Designing an antibody Fv against a bacterial nucleotidyltransferase

Target sequence: MRPETLVRDYRAACDKLAAAMRKKDPSELERAGAIQYFELAFELGWKACKAKAEELGLTEVRSPRAALREAMAQKWIRDETRWLEMLEARNRMAHVYSAEQALEVFGRLADFSRALGQLAQALEGLAETK

Starting heavy and light chains, each numbered sequentially: VH: DVQLQESGPSLVKPSQTLSLTCSVTGDSITDYAWSWIRKFPGNRLEYMGYVFDPGFTYYNPSLKSRISITRDTSKNQYYLDLNSVTTEDTATYYCANLPDDYWGQGTLVTVSA VL: DIVLTQSPATLSVTPGNSVSLSCRASQSVLISLHWYQQKSHESPRLLIKFASLLESGIPSRFSGSGSGTDFTLSINSVETEDFGMYFCQQSFGKPKTFGGGTKLEIK

Modelled complex:
């Protein structure tokens, strides 16, 4: 998939998550939906980083962890600790934890949404400077 | 690139423990959940469980009294032990990381007297 | 367990034609439905994540749609390399479950 398409889809997923985080007093289903939008946005985000890295001739970005390292090196992200927390949450949620674990992840989604949006802005900025 | 390889016996007798090893190369196992999945004759796939850093595990309730999944980060390996097997445990066993789509080649284990 | 029912069980198609494969969940999995291909003597290969996200390296003739309980994998202009088994898999409920598969074969 072309990097421009991935970045656009990534922004759309980030916007869906941000909108979900503005919902006051969400239902259990709305919380589950927000978590799924986080999972989707995280996947699109690291894949967009991979595609941008490939445009730069970097071919060793083959995993979410490698994408995080490269995004830090390229200064596309600033908060490594938050991104490691997101990777942990993504890895935990990929295996479907208890309702209590889902609520814990939901409680962190506002901070995650902000970090995901910052990456979207950085990647969009790369397209503009070209 | 990440590669996974199953190893262990191809034949196990009923009532014994089926023990398999998954060897992982190309990345560390420390930051991911690592799963076992089996495919029965007739193409039915069953998710068996995972092990995750820091040692959290999940086992399919259908297997939880018989199954153990462990890891050894110094060897970059993780393991399946399935106790008290019967002929119904005959299947191809895969080690896998589902989120990143890494799979071993699969190993056929036959349970027969 | 969330049961995933795939239909049809077997689909015969002439290369160049398009097909759709169905996966129905016994209860909502929201968008946490994924599609795998498995060819003979190979491991499963992820095609589609989260109902519609095409995986890197997968040809654009593959697409996915649906949410909740009804999901579709579409293959536009089937090629000879596409024949094999297709499985849906859900990651919303415990345990994770797979559908029974659809065999795509040459007509």

The structures and binding effects described here, however plausible, are computed rather than measured.

Trial 1. The replacement heavy Y50->D is predicted to leave binding about the same. The CDR-H2 tyrosine rests against target H95, which the shorter aspartate only grazes. Heavy F52 now meets H95, perhaps compensating, though it loses target N91. The starting design remains the running best.

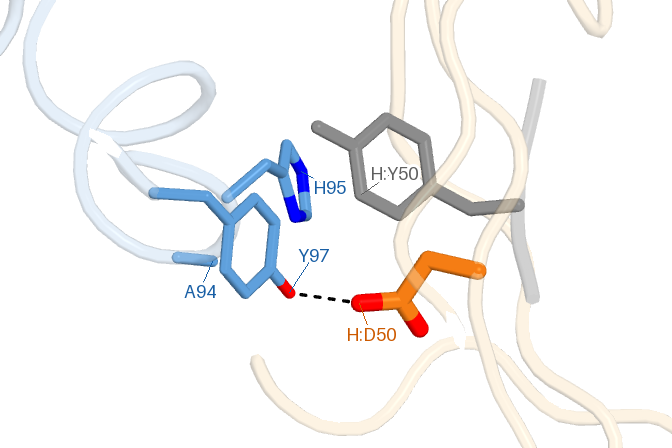
Heavy Y50->D beside target A94, H95 and Y97, with the old side chain gray, the new one orange and target residues blue. Throughout, dashed lines are the polar contacts of just the one model drawn; some don't hold up in repeat predictions, and the text doesn't count them.

Trial 2. Light S91->A/K94->Q is predicted to strengthen binding. In CDR-L3, K94 lies against target V96 and Y97 and hydrogen-bonds to the Y97 backbone; the glutamine bonds to the backbone of target H95 instead. Neither residue at light 91 makes a lasting contact. A neutral polar side chain may suit this loop's exposed backbone, but the two replacements cannot be separated. Both enter the running best.

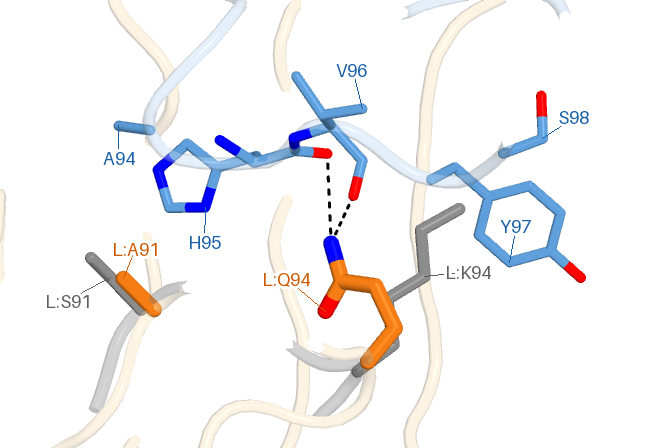
Light S91->A/K94->Q near target H95, V96 and Y97.

Trial 3. With heavy F56->Y, predicted affinity is essentially unchanged. The CDR-H2 phenylalanine leans on target R92 and Q101, whereas the tyrosine settles against nothing. Heavy Y102 gains a hydrogen bond to the target R62 backbone. The old ring's contacts appear dispensable or easily offset, and F56 stays.

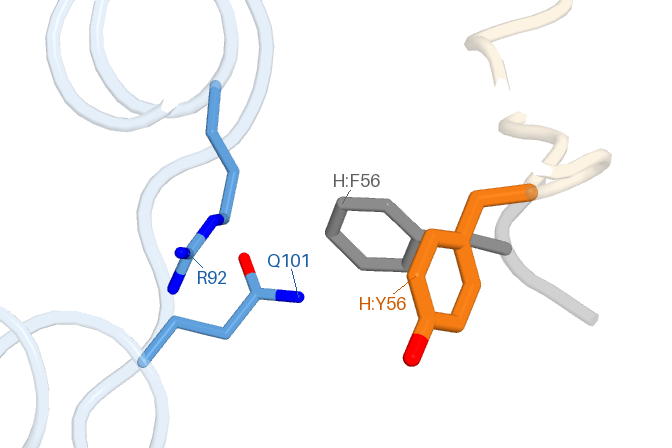
Heavy F56->Y beside target R92 and Q101.

Trial 4. Heavy Y50->S/light K49->Q is computed to be roughly neutral. The serine replaces ring packing with a hydrogen bond to target H95. Light K49, a framework residue, forms a salt bridge with target E43 but also sits near the positive target R90. Glutamine gives up both attraction and repulsion and hydrogen-bonds to target K47. These exchanges may balance, and neither replacement is kept.

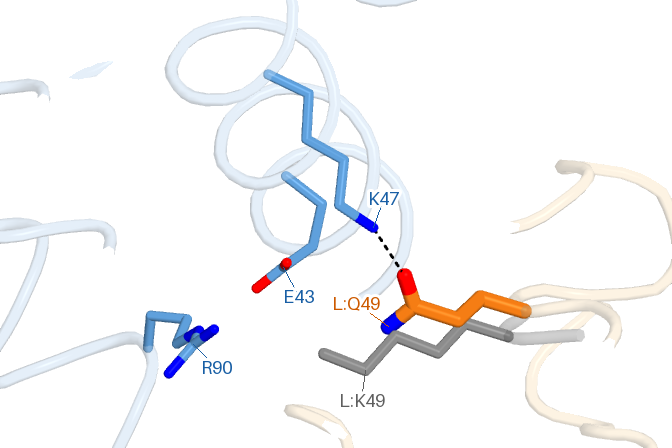
Light K49->Q among target E43, K47 and R90.

Trial 5. Heavy Y58->I/light L30->S is expected to reduce affinity sharply. Light L30, in CDR-L1, nestles against L29, A32 and Q36 of a target helix, while heavy Y58, in CDR-H2, has no persistent contact. The variant cannot be placed reliably, so its contacts are unknown. Trading leucine for a small polar residue plausibly sacrifices hydrophobic packing, although Y58 could matter indirectly. The pair is discarded.

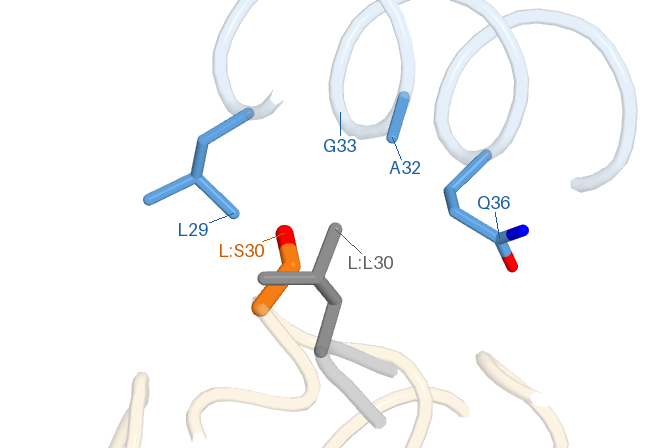
Light L30->S beside target L29, A32, G33 and Q36.

Trial 6. Predicted affinity falls with heavy F52->Y/light K49->E. In CDR-H2, the tyrosine keeps the phenylalanine's contact with target R92 and adds target E88 and N91. The glutamate pairs with target K47 but brings a negative charge close to target E43, the lysine's former partner. Since glutamine is tolerated in trial 4, this repulsion is a likelier cause than the lost salt bridge, though the tyrosine may contribute. Neither is retained.

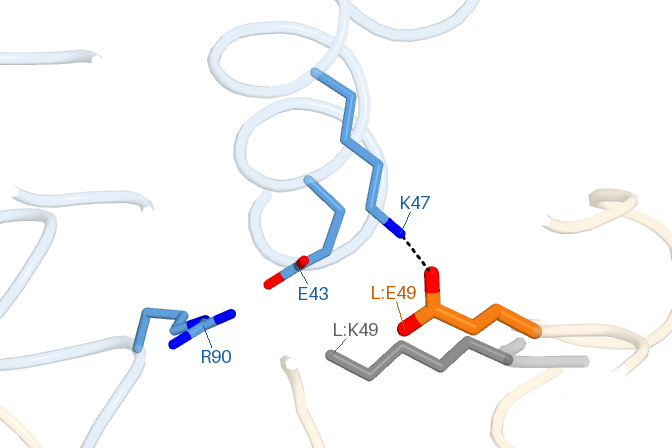
Light K49->E with target E43, K47 and R90.

Trial 7. Heavy P99->W/Y102->T, both in CDR-H3, is computed to be highly unfavorable. P99 touches target A94 and makes a backbone hydrogen bond to target R90. Tryptophan lies against both residues, but that bond disappears, as does the salt bridge from heavy D100 to R90. Threonine also loses the faint contact of Y102 with target R62. The bulky indole may disturb the loop's polar hold on R90, and the running best stands.

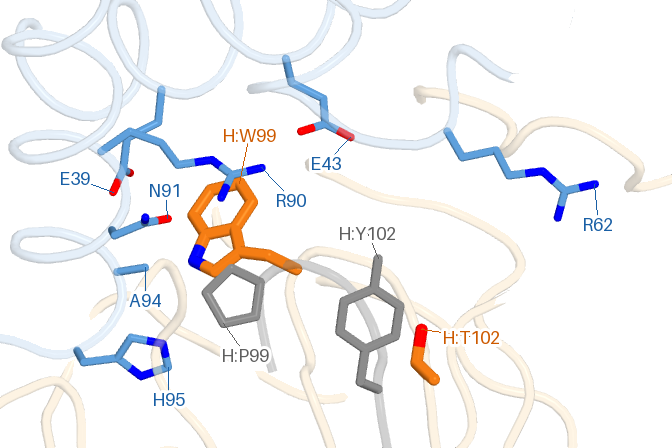
Heavy P99->W/Y102->T near target R62, R90, N91 and A94.

Trial 8. Heavy Y58->M/light S32->Y is expected to be a much weaker binder. Light S32, in CDR-L1, only brushes target Q36, and no dependable model of the new complex emerges. Tyrosine may be too large beside this helix. However, this trial and trial 5 both remove heavy Y58, which may support the binder's structure without holding the target. Both original residues stay.

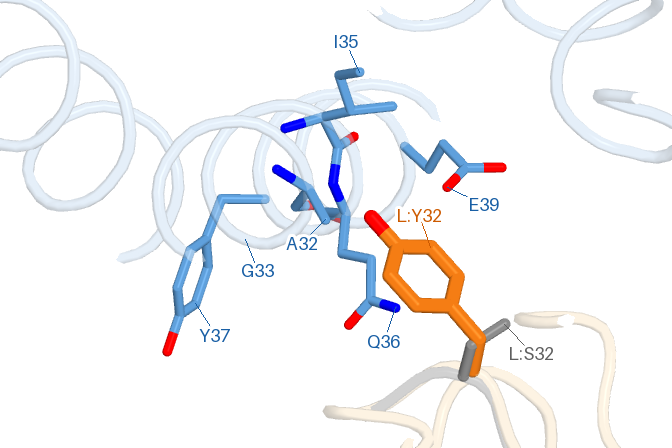
Light S32->Y, overlaid on the earlier design's pose, near target A32, Q36 and E39.

Trial 9. Heavy D31->V/light S32->T is predicted to weaken binding greatly. In CDR-H1, the salt bridge from D31 to target R65 gives way to nonpolar contact and a backbone hydrogen bond to target N91. Threonine gains a hydrogen bond to target Q36, while heavy P99 loses target A94. Removing the charge may be costly, but the contacts do not readily explain so large a fall. The pair is dropped.

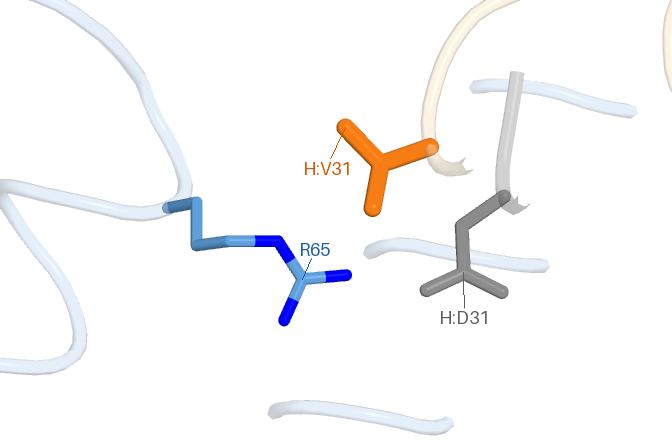
Heavy D31->V beside target R65.

Trial 10. Predicted affinity falls steeply with light S32->L/F92->L. The CDR-L3 phenylalanine sits against target A32, and the variant's binding position is too uncertain to read. Every larger residue tried at light 32 accompanies a large predicted loss, suggesting limited room, but each comes with a second replacement. Here the missing aromatic ring may also matter. Neither leucine is adopted.

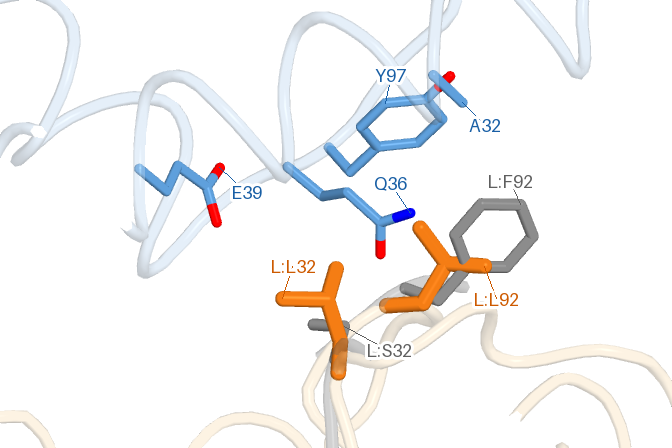
Light S32->L/F92->L near target A32, Q36, E39 and Y97.

Trial 11. Heavy A33->Y is expected to enhance affinity. The CDR-H1 alanine reaches only target H95, whereas the tyrosine spreads across target N91, R92, H95 and V96. The ring probably covers surface that a methyl group leaves unused. The predicted gain comes even though heavy D31 loses its salt bridge to target R65, so that bridge is not indispensable. Y33 joins the running best.

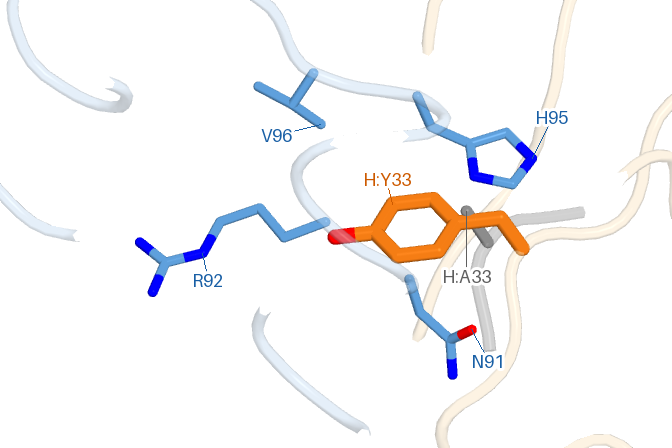
Heavy A33->Y with target N91, R92, H95 and V96.

Trial 12. Light V29->I makes little difference to predicted affinity. Both side chains at this CDR-L1 position have only a marginal contact with target Q36. The added carbon seems to find no new target surface, and the valine remains.

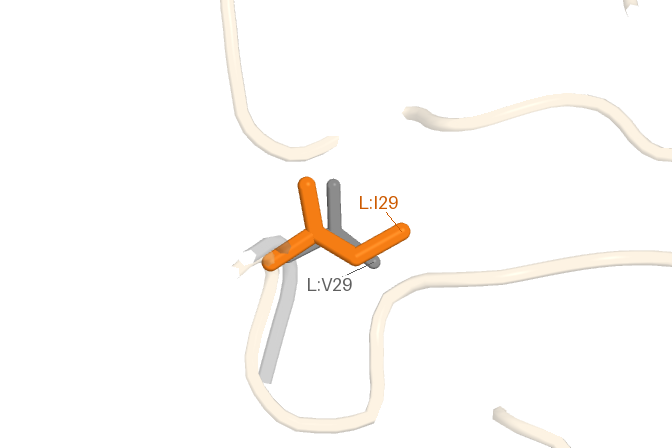
Light V29->I, with no target residue near enough to be drawn.

Trial 13. Heavy D31->G/Y33->F is computed to be unfavorable. Glycine, like the aspartate, skims target R65 and N91, and phenylalanine covers the same residues as tyrosine. Nearby, heavy P99 loses its backbone hydrogen bond to target R90 and its contact with target H95. The missing hydroxyl or the more flexible glycine may shift the loops, but the direct contacts do not distinguish these causes. The running best is unchanged.

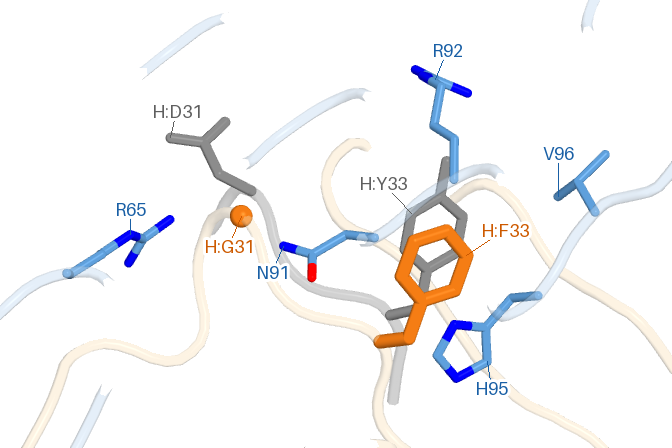
Heavy D31->G/Y33->F near target R65, N91, R92, H95 and V96.

Trial 14. Heavy T57->K/P99->D is expected to be a stronger binder. Neither residue at heavy 57, in CDR-H2, engages the target consistently. D99 preserves the backbone hydrogen bond to target R90, exchanges contact with target A94 for N91, and adds a hydrogen bond to target H95, as does light K96. A compact acidic residue plausibly suits this polar site better than the tryptophan of trial 7, although K57 may share the credit. Both are carried forward.

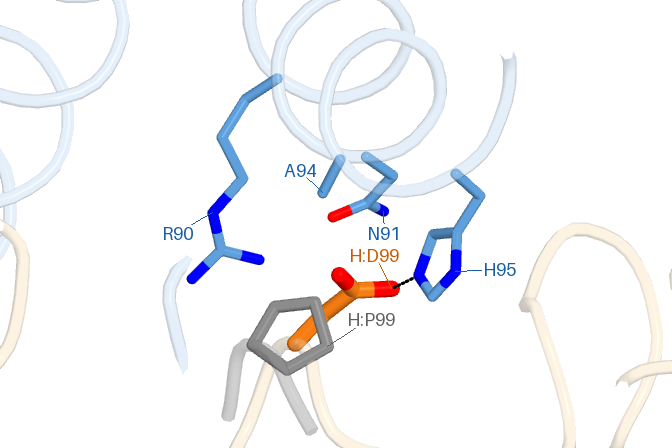
Heavy P99->D among target R90, N91, A94 and H95.

Trial 15. Heavy T30->I/light P95->N is predicted to weaken binding markedly. Neither position, in CDR-H1 and CDR-L3 respectively, holds the target before or after. Yet heavy Y33 loses target V96, and heavy D99 loses target N91 and its backbone bond to R90. The effect is presumably indirect, perhaps because proline shapes CDR-L3 or threonine steadies CDR-H1. The replacements are set aside.

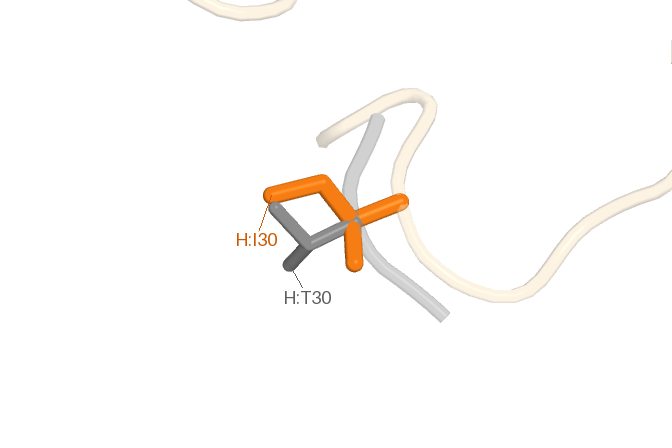
Heavy T30->I, with no target residue within drawing range.

Trial 16. Light K96->L is expected to reduce affinity. The CDR-L3 lysine hydrogen-bonds to target H95 and to the backbone of target A94. Leucine has no side-chain donor and makes only slight contact with A94. Losing these bonds is the likely cause, and K96 is retained.

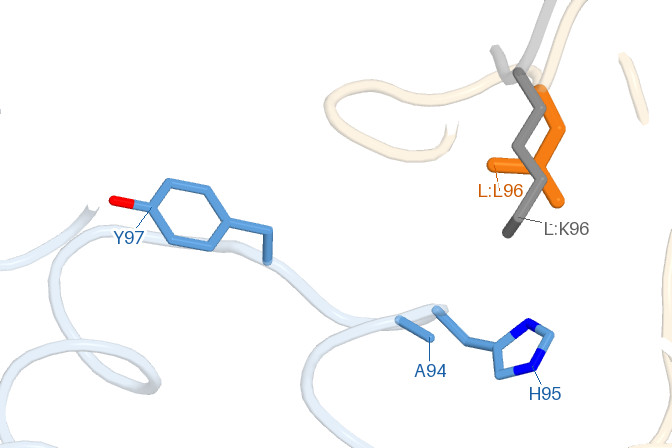
Light K96->L beside target A94, H95 and Y97.

The best design overall is that of trial 14, which carries heavy A33->Y/T57->K/P99->D and light S91->A/K94->Q and is predicted to bind far more strongly than the start.

Final sequences: VH: DVQLQESGPSLVKPSQTLSLTCSVTGDSITDYYWSWIRKFPGNRLEYMGYVFDPGFKYYNPSLKSRISITRDTSKNQYYLDLNSVTTEDTATYYCANLDDDYWGQGTLVTVSA VL: DIVLTQSPATLSVTPGNSVSLSCRASQSVLISLHWYQQKSHESPRLLIKFASLLESGIPSRFSGSGSGTDFTLSINSVETEDFGMYFCQQAFGQPKTFGGGTKLEIK

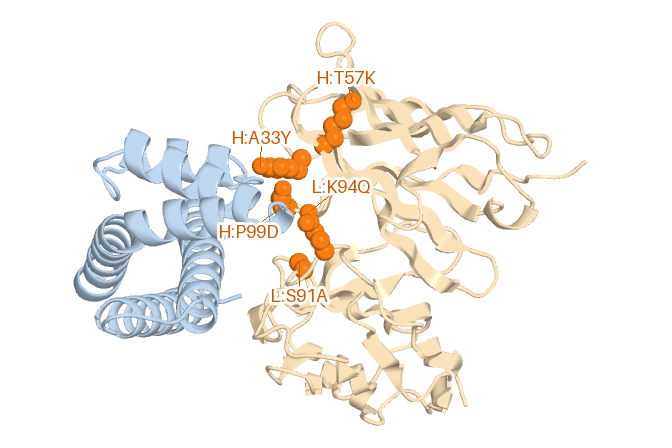
The whole final complex, with the target pale blue, the binder pale orange and side chains that differ from the start shown as orange spheres.

The predictions favor a binder that surrounds target R90 to Y97 with both aromatic and polar groups. The clearest evidence, from single replacements, supports a tyrosine at heavy 33, covering target N91, R92, H95 and V96, and a hydrogen-bond donor such as lysine at light 96. Aspartate at heavy 99 and glutamine at light 94 also bond to target H95, though each arrives with another replacement. Heavy D100 supplies a negative charge for target R90.

Along the target helix from L29 to K47, the favored design places hydrophobic side chains at light 30, 31, 50 and 53, with light K49 pairing with target E43 and light E55 with target K47. Heavy 50 and 56 and light 29 tolerate the changes tried without predicted gain.

The predictions argue against leucine at light 96. Less certainly, because the replacements are paired, they also disfavor tryptophan at heavy 99, an acid at light 49, a larger residue at light 32, and giving up light L30, light F92 or heavy D31. Heavy T30, heavy Y58 and light P95 also appear safer left alone, since they may support the interface without directly forming it.